# Editing a nanobody against a YwqK family antitoxin

The target is a toxin-antitoxin system YwqK family antitoxin from Flavobacteriia.

Target sequence: MYNYNSIHKALAVGIVLAWVMFHFFTREKNDLKYNNGKPIRTGEVVENLNEGQWVWYHPNGAKNIVGNYHKGKREGVWTIYDSLGQIKMKSNYQNNLLNGEQVYFDQNGKVARTLLYKNDQVVGSH

Starting nanobody, numbered sequentially rather than by an antibody scheme: QVQLQESGGGLVQPGGSLRLSCAASGTSFNGYPSGWYRQAPGKERELVASIDFLGTTYYAESVEGRFTISRDNVKNTLYLQMNSLKPEDTAMYYCRDLYTDSWGQGTQVTVSS

Modelled complex:
Amino acid sequence: MYNYNSIHKALAVGIVLAWVMFHFFTREKNDLKYNNGKPIRTGEVVENLNEGQWVWYHPNGAKNIVGNYHKGKREGVWTIYDSLGQIKMKSNYQNNLLNGEQVYFDQNGKVARTLLYKNDQVVGSH
Amino acid sequence: QVQLQESGGGLVQPGGSLRLSCAASGTSFNGYPSGWYRQAPGKERELVASIDFLGTTYYAESVEGRFTISRDNVKNTLYLQMNSLKPEDTAMYYCRDLYTDSWGQGTQVTVSS
């Protein structure tokens, strides 16, 4: 037995579902993009935790921040660049805490200041 | 647990000003990219302004020169100063912490004569 209204309802539901999925994907894209369409950031999420290399971008597409997560915690060297690609800062993280050197660079790319951290506490400077 | 709380929205006449605030708990704006988004009725959510670790700012073309993002690391608060408001600025405004990918609940800004 075939019902014309049931076919129309099924088609309408399918169109609505496809439209919802399209807007879900485009909404997520807009949240991750500048108005010029370039990405704001990229990175992987594993079991609801940030994992691996994460990259934030300047609006011109140059790298802004690059670092690694492990199970949602910052690990290793995190680097901050200006929009011309020059390194401005490097930080060392262990288990989400500053641990090791944090190095600041001047406009000529030379080291301007170094702080030594142990578990988010400054324990030296140079 | 990250919580972001926006305030400072309201009804204002064209040409007026508002300052939005976003107080954070369970996270810090210091050292993390953060920003303000808005969503007008029938439009997609858009980035309005952002500020990174270095204090480098970005503004959408539609608001540049009128809006200023800033951060108070002592109060752990992100601000958006909105001047010369236009009806086109009417939207729900959200703050966002990109480190935890967290959103506030939003504060309504309505610019109407």
């Amino acid at each position: 037995m075939y019902n014309y209204n049931s076919i129309h309802k099924a088609l309408a539901v399918g169109i609505v579902l496809a439209w919802v999925m399209f807007h879900f994907f485009t909404r997520e894209k807009n949240d991750l993009k500048y108005n010029n369409g370039k990405p704001i950031r990229t990175g992987e999420v594993v079991e609801n935790l940030n994992e691996g290399q994460w990259v934030w971008y300047h609006p011109n597409g140059a790298k802004n921040i690059v670092g690694n997560y492990h199970k949602g915690k910052r690990e290793g060297v995190w680097t901050i660049y200006d929009s011309l690609g020059q390194i401005k800062m490097k930080s060392n993280y262990q288990n989400n805490l500053l641990n090791g050197e944090q190095v600041y660079f001047d406009q000529n790319g030379k080291v301007a200041r170094t702080l030594l951290y142990k578990n988010d506490q400054v324990v030296g400077s140079h | 647990q990250v919580q972001l709380q926006e305030s400072g929205g309201g009804l204002v006449q064209p040409g007026g000003s508002l300052r939005l605030s976003c107080a954070a708990s369970g996270t810090s704006f210091n050292g993390y990219p953060s920003g303000w988004y808005r969503q007008a009725p029938g439009k997609e959510r858009e980035l309005v302004a952002s500020i990174d670790f270095l204090g480098t700012t970005y503004y959408a073309e539609s608001v540049e020169g009128r809006f200023t993002i800033s951060r108070d690391n002592v109060k752990n608060t992100l601000y958006l100063q909105m001047n010369s408001l236009k009806p086109e600025d009417t939207a729900m405004y959200y703050c966002r912490d990109l480190y935890t990918d967290s959103w506030g609940q939003g504060t309504q800004v309505t610019v109407s004569s």

Every structure here is a computed model of binder and target, and every binding outcome is a prediction rather than a measurement.

## Candidate 1: p.Asp52Leu and p.Arg96Asp

The predicted outcome of p.Asp52Leu with p.Arg96Asp is a large loss of binding. In the starting design, our first incumbent, CDR2's Asp52 only grazes target His58 and Asn64. Arg96, in CDR3, hydrogen-bonds to the backbone of target Asp31 and sits near the like-charged target Arg41.

An aspartate at 96 would remove that repulsion but could introduce another with Asp31, while leucine strips the polarity from position 52. The candidate has no reliable docked model, so the blame cannot be divided.

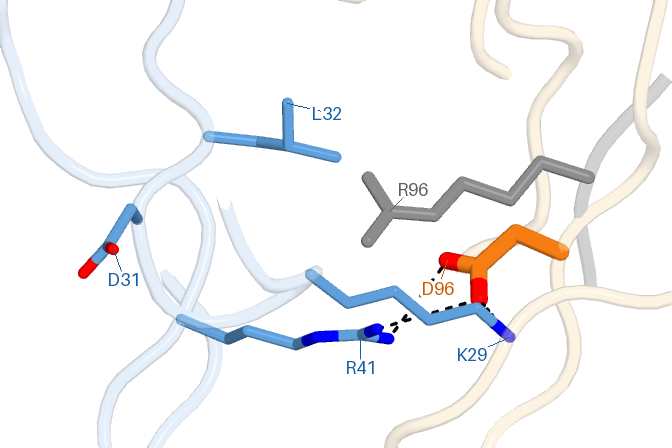
The p.Arg96Asp edit beside target Lys29, Asp31, Leu32 and Arg41, with the old side chain in gray, the new one in orange and target residues in blue. Each close-up shows one of several predicted models, with close polar atoms joined by dashes; the text counts only contacts that most of the models share.

## Candidate 2: p.Asp52Asn and p.Phe53Leu

Predicted binding after p.Asp52Asn and p.Phe53Leu is much weaker. The incumbent's Phe53, in CDR2, rests against Ile80 and Met89 on the target's strands. Leucine offers that greasy patch less surface, and asparagine keeps the shape of binder Asp52 but drops its charge. Either could matter, and no trustworthy pose emerges to separate them.

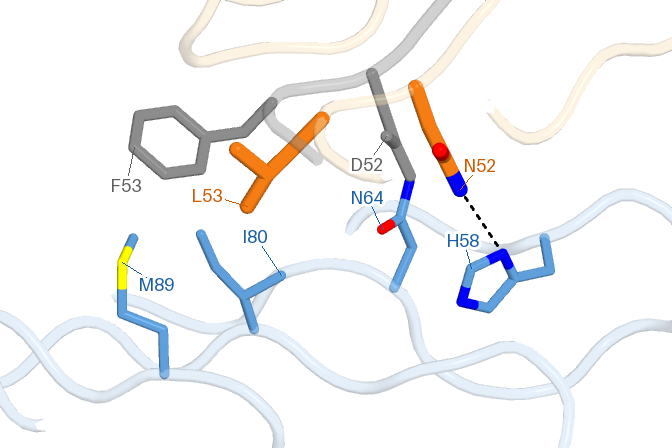
The p.Phe53Leu and p.Asp52Asn edits with target His58, Asn64, Ile80 and Met89.

## Candidate 3: p.Asp52Arg and p.Asp101Thr

After p.Asp52Arg and p.Asp101Thr, the binder is expected to hold the target far more loosely than the incumbent does. Threonine cannot make the salt bridge that joins CDR3's Asp101 to target Arg41, and arginine puts a long, positive side chain where a short, negative one was. The binder's placement becomes uncertain. Every candidate so far has changed Asp52, which makes it a suspect despite its light contact.

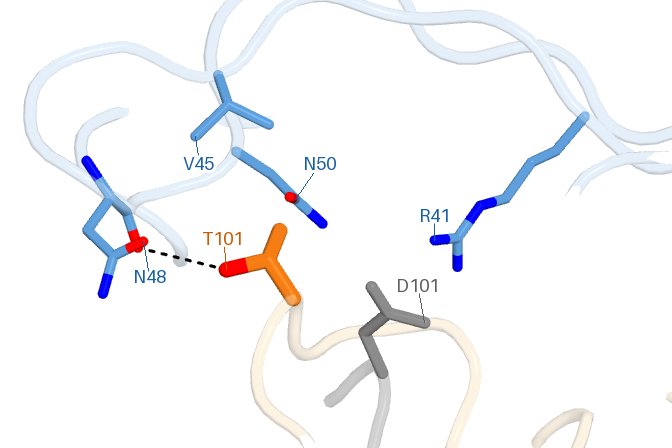
The p.Asp101Thr edit with target Arg41, Val45, Asn48 and Asn50.

## Candidate 4: p.Arg96Trp

Relative to the incumbent, p.Arg96Trp gives a roughly equivalent predicted binder. The tryptophan leans on target Leu32, giving up arginine's hydrogen bond to target Asp31 and ending the repulsion with target Arg41. The backbone of binder Leu98 gains a hydrogen bond to Arg41.

The framework pays for this: binder Tyr37 and Glu44 lose their hydrogen bonds to target Asp31 and Asn30, and binder Arg45 loses its salt bridge to Asp31. Gains and losses seem to cancel, and the incumbent stays.

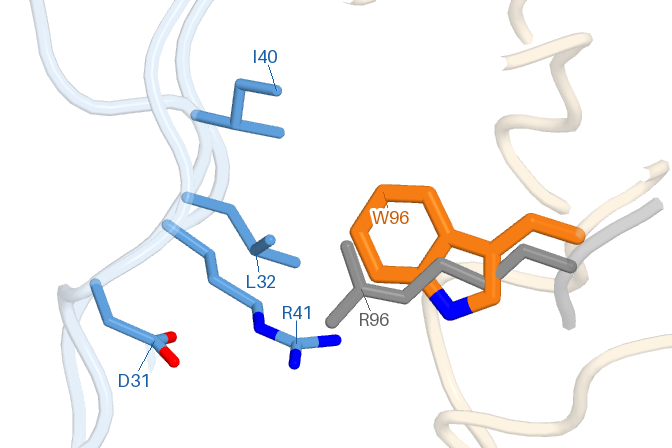
The p.Arg96Trp edit with target Asp31, Leu32, Ile40 and Arg41.

## Candidate 5: p.Tyr32Phe and p.Leu54Phe

Here the model carries p.Tyr32Phe and p.Leu54Phe, and the pair appears to impair binding. In the incumbent, CDR1's Tyr32 hydrogen-bonds to target Arg74, and CDR2's Leu54 lies against target Lys88. Phenylalanine removes the hydroxyl from the first position and adds a rigid ring to the second. Lost bonding and crowding are both plausible, but the modeled complex is too uncertain to say.

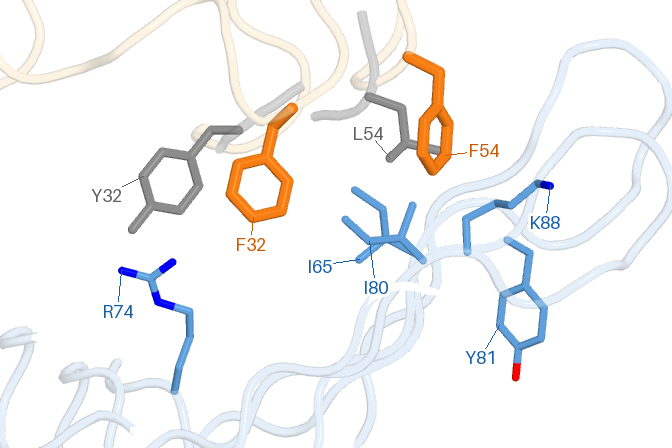
The p.Leu54Phe and p.Tyr32Phe edits with target Ile65, Arg74, Ile80, Tyr81 and Lys88.

## Candidate 6: p.Pro33Val and p.Tyr58Ile

For the variant with p.Pro33Val and p.Tyr58Ile, the computed verdict is a badly impaired binder. The incumbent's Pro33, in CDR1, touches target Ile65, while Tyr58, in CDR2, lies against Tyr34 and Pro59 in the target's loops. Both replacements are hydrophobic, yet no convincing pose survives. Isoleucine lacks tyrosine's flat face and hydroxyl, which may be the problem, though the valine could also contribute.

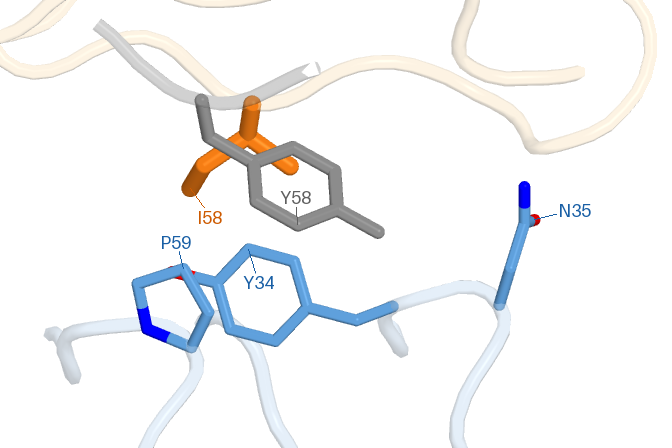
The p.Tyr58Ile edit with target Tyr34, Asn35 and Pro59.

## Candidate 7: p.Asp52Asn and p.Asp101Glu

The outcome of p.Asp52Asn with p.Asp101Glu is a steep drop in predicted binding, with no dependable pose. Glutamate keeps the charge that binder Asp101 uses to pair with target Arg41, adding only length. That mild change points suspicion back at binder Asp52, beside target His58 and Asn64, without isolating it.

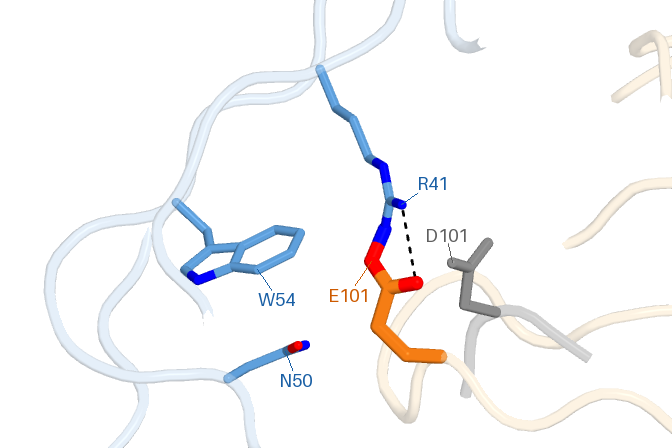
The p.Asp101Glu edit with target Arg41, Asn50 and Trp54.

## Candidate 8: p.Pro33Asp

Binding after p.Pro33Asp is predicted to be far weaker. The incumbent's proline meets the nonpolar side chain of target Ile65, and with aspartate the binder finds no clear place to settle. A carboxylate there would probably shed its water without gaining a charged partner, which suggests this spot prefers a hydrophobic residue.

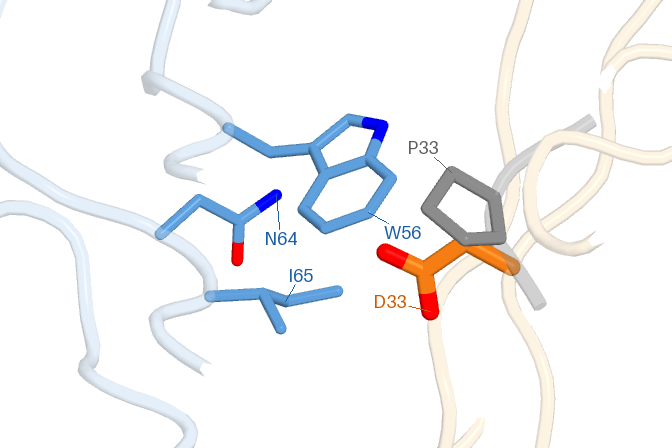
The p.Pro33Asp edit with target Trp56, Asn64 and Ile65.

## Candidate 9: p.Asn30Ile and p.Tyr99Ser

After p.Asn30Ile and p.Tyr99Ser, the modeled binder holds the target much more tightly than the incumbent does. Binder position 30, in CDR1, makes no lasting contact as either residue. In CDR3, Tyr99 lay against target Arg74, whereas Ser99 hydrogen-bonds through its backbone to target Asn50.

Binder Tyr32 now nestles against target Trp56 and Trp78 and hydrogen-bonds to target Tyr69, although binder Arg45 loses its salt bridge to target Asp31. Removing the ring at 99 may let Tyr32 into this aromatic patch, but an indirect effect of Ile30 cannot be excluded. Both edits go forward in the new incumbent.

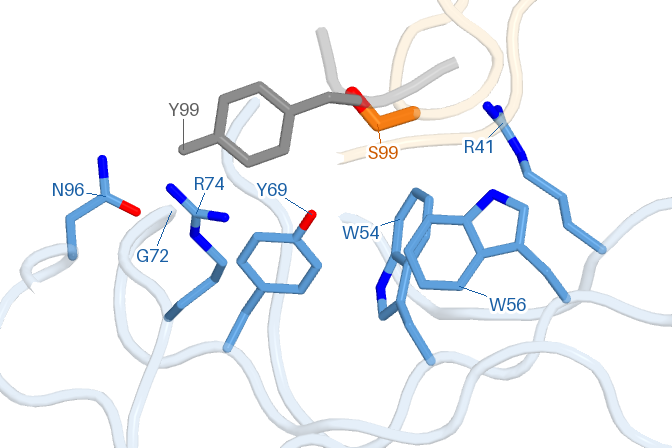
The p.Tyr99Ser edit with target Arg41, Trp54, Trp56, Tyr69 and Arg74.

## Candidate 10: p.Tyr58Phe

Relative to the incumbent, p.Tyr58Phe makes a far poorer predicted binder. Besides resting on target Tyr34 and Pro59, the incumbent's Tyr58 hydrogen-bonds to the backbone of target Asn35. Phenylalanine lacks only the hydroxyl, yet the docking becomes unreliable. That bond likely anchors the ring, a reading that also fits the earlier isoleucine.

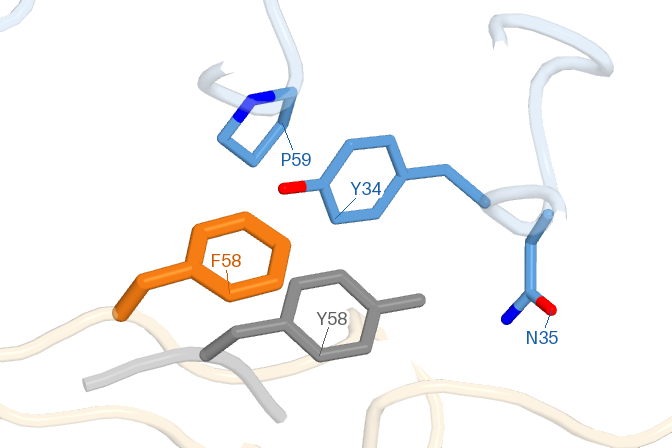
The p.Tyr58Phe edit with target Tyr34, Asn35 and Pro59.

## Candidate 11: p.Tyr32Gly

This model tests p.Tyr32Gly, which appears to impair binding severely. The incumbent's Tyr32 sits among target Trp56, Tyr69, Arg74 and Trp78, with a hydrogen bond to Tyr69. Glycine leaves nothing to fill that space and probably loosens CDR1 as well. No credible pose remains.

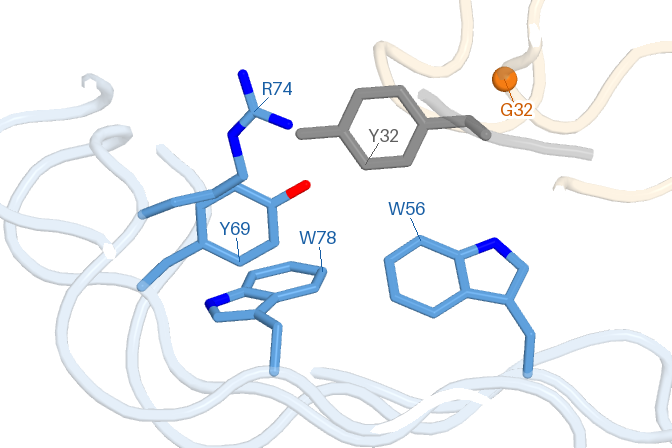
The p.Tyr32Gly variant laid onto the earlier design's pose, with target Trp56, Tyr69, Arg74 and Trp78.

## Candidate 12: p.Asp101Asn

The predicted verdict on the p.Asp101Asn variant is an improved binder. The salt bridge from binder Asp101 to target Arg41 becomes a hydrogen bond from Asn101. The contacts alone do not explain the gain, though a neutral amide may be cheaper to pull out of water. The charge at 101 seems dispensable, and this candidate becomes the incumbent.

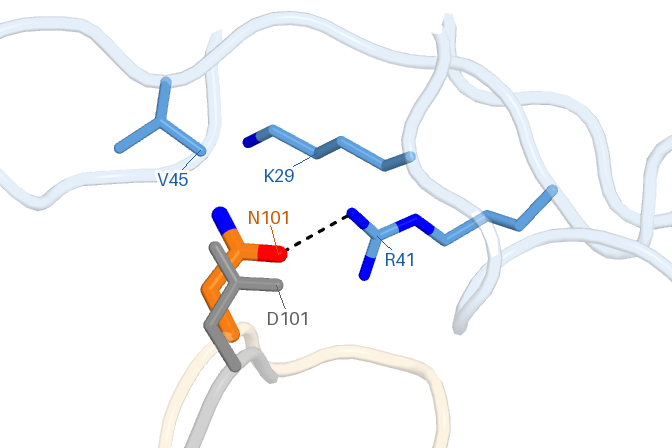
The p.Asp101Asn edit with target Lys29, Arg41 and Val45.

## Candidate 13: p.Leu54Tyr and p.Arg96Lys

The computed outcome of p.Leu54Tyr with p.Arg96Lys is a major loss of binding. The incumbent's Leu54 fits against target Ile80, Asp82 and Lys88, and its Arg96 forms a salt bridge with target Asp31 while still sitting near target Arg41.

Lysine keeps the charge but changes the bonding geometry, and tyrosine may be too bulky for leucine's niche. Both candidates with a ring at 54 lack a reliable pose, but each carries a second edit, so the case is circumstantial.

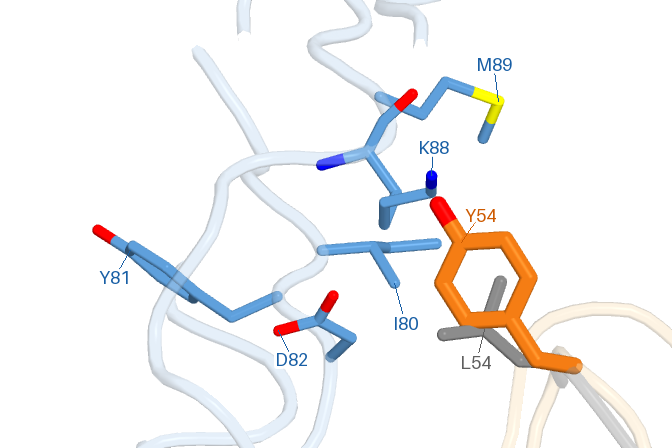
The p.Leu54Tyr edit, laid onto the earlier design's pose, with target Ile80, Tyr81, Asp82, Lys88 and Met89.

## Candidate 14: p.Asp52Asn

Modeled binding after p.Asp52Asn alone is much weaker. The incumbent's Asp52 rests against target Asn64. Asparagine hydrogen-bonds to target His58 instead, while binder Tyr32 loses its packing with target Tyr69 and Trp78.

The new bond evidently does not compensate. The carboxylate may help hold the binder's loops in position, which would also fit the leucine and arginine candidates. The same swap that helps at 101 hurts here.

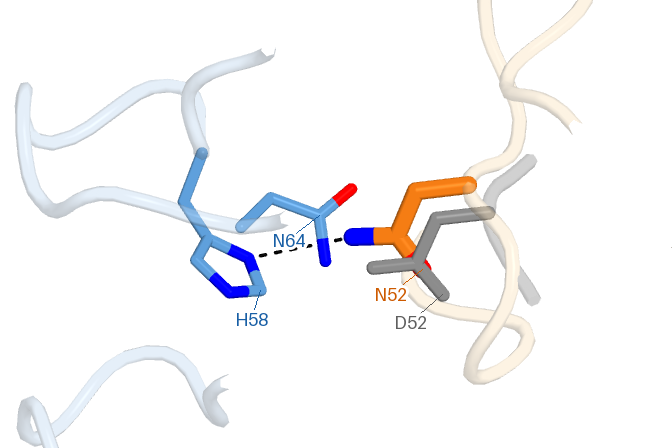
The p.Asp52Asn edit with target His58 and Asn64.

## Candidate 15: p.Pro33Phe

After p.Pro33Phe, the binder is predicted to grip the target more tightly than the incumbent does. Proline touches target Trp56 and Ile65, and phenylalanine keeps those partners while reaching target Ile40 and Asn64. Next door, binder Tyr32 gives up its contacts with target Trp56 and Tyr69 and hydrogen-bonds to target Tyr93.

A broad nonpolar ring seems to fill this largely hydrophobic site better than proline, and offers what neither aspartate nor the smaller valine could. This is the new incumbent.

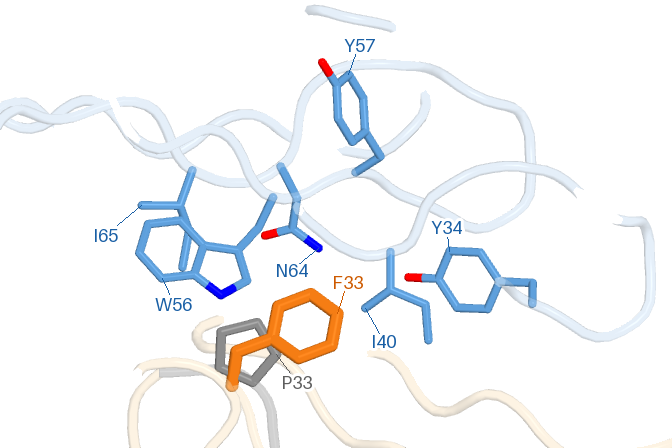
The p.Pro33Phe edit with target Tyr34, Ile40, Trp56, Asn64 and Ile65.

## Candidate 16: p.Ser99Phe

Relative to the incumbent, p.Ser99Phe yields a poorer predicted binder. The backbone hydrogen bond from Ser99 to target Asn50 gives way to a ring pressed against target Trp56, Ile65 and Trp78. Meanwhile, binder Phe33 loses target Asn64 and Ile65, and binder Tyr37 loses its hydrogen bond to target Asp31. A ring at 99 seems to compete with CDR1 for the same surface, as the original tyrosine may have done.

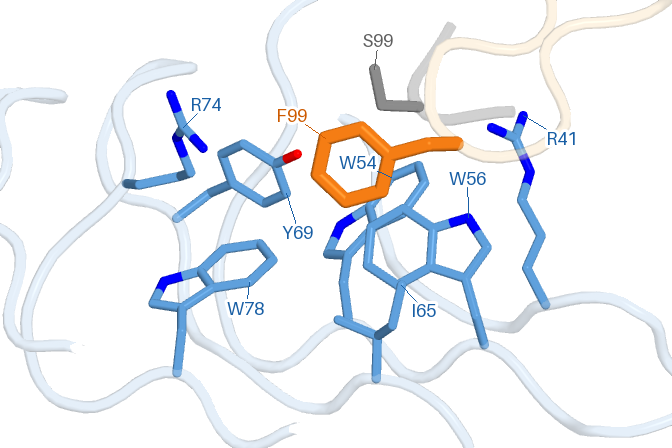
The p.Ser99Phe edit with target Arg41, Trp56, Ile65, Tyr69 and Trp78.

## Candidate 17: p.Leu54Gly and p.Ser99Phe

Modeled together, p.Leu54Gly and p.Ser99Phe appear to impair binding. Glycine forfeits the contacts of binder Leu54 with target Ile80, Asp82 and Lys88. Phe99 again covers target Trp56, Ile65 and Trp78, and its backbone hydrogen-bonds to Trp56 in place of Asn50.

The whole binder shifts. Its Phe33 leaves target Ile40, Trp56 and Ile65 for target Tyr34, and the backbones of its framework Arg45 and Leu47 bond to target Asn35. Since Phe99 alone already lowers predicted binding, the glycine's share is unclear. The incumbent stays.

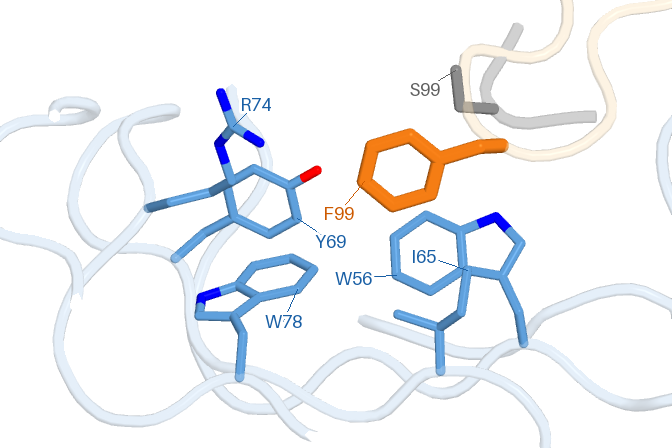
The p.Ser99Phe edit, with the old binder laid onto the new pose, beside target Trp56, Ile65, Tyr69, Arg74 and Trp78.

## The resulting design

The best design overall is candidate 15, which carries p.Asn30Ile, p.Pro33Phe, p.Tyr99Ser and p.Asp101Asn. Its predicted binding is far better than the starting nanobody's, and its interface is modeled with confidence.

Final sequence: QVQLQESGGGLVQPGGSLRLSCAASGTSFIGYFSGWYRQAPGKERELVASIDFLGTTYYAESVEGRFTISRDNVKNTLYLQMNSLKPEDTAMYYCRDLSTNSWGQGTQVTVSS

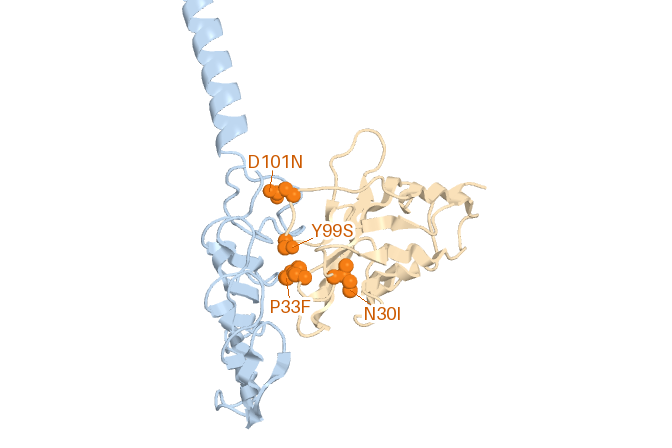
The whole final complex, with the target in pale blue, the binder in pale orange and the side chains that differ from the start as orange spheres.

## What this target wants from a binder

In CDR1, the predictions favor an aromatic pair: Phe33 to cover target Ile40, Trp56, Asn64 and Ile65, and Tyr32 to hydrogen-bond with target Tyr93. Ile30 comes along with no demonstrated role of its own.

In CDR2, they favor the original residues. The evidence is clearest for Asp52, beside target Asn64, and Tyr58, whose hydroxyl reaches the backbone of target Asn35. Phe53 and Leu54 supply nonpolar contact around target Ile80, Lys88 and Met89, though neither is tested alone.

In CDR3, they favor a small serine at 99 and a neutral asparagine at 101, with the backbones of Leu98, Ser99 and Thr100 bonding to target Arg41, Asn50 and Trp56. Binder Arg96 pairs with target Asp31, although tryptophan does about as well in the starting design. Framework residues Tyr37, Glu44, Leu47 and Trp103 complete the interface at target Asn30, Asp31 and Tyr34.

The changes the predictions argue against are replacing Asp52, removing the hydroxyl at 58, deleting the side chain at 32, putting an acid at 33, and adding a ring at 99 that crowds CDR1 off the target.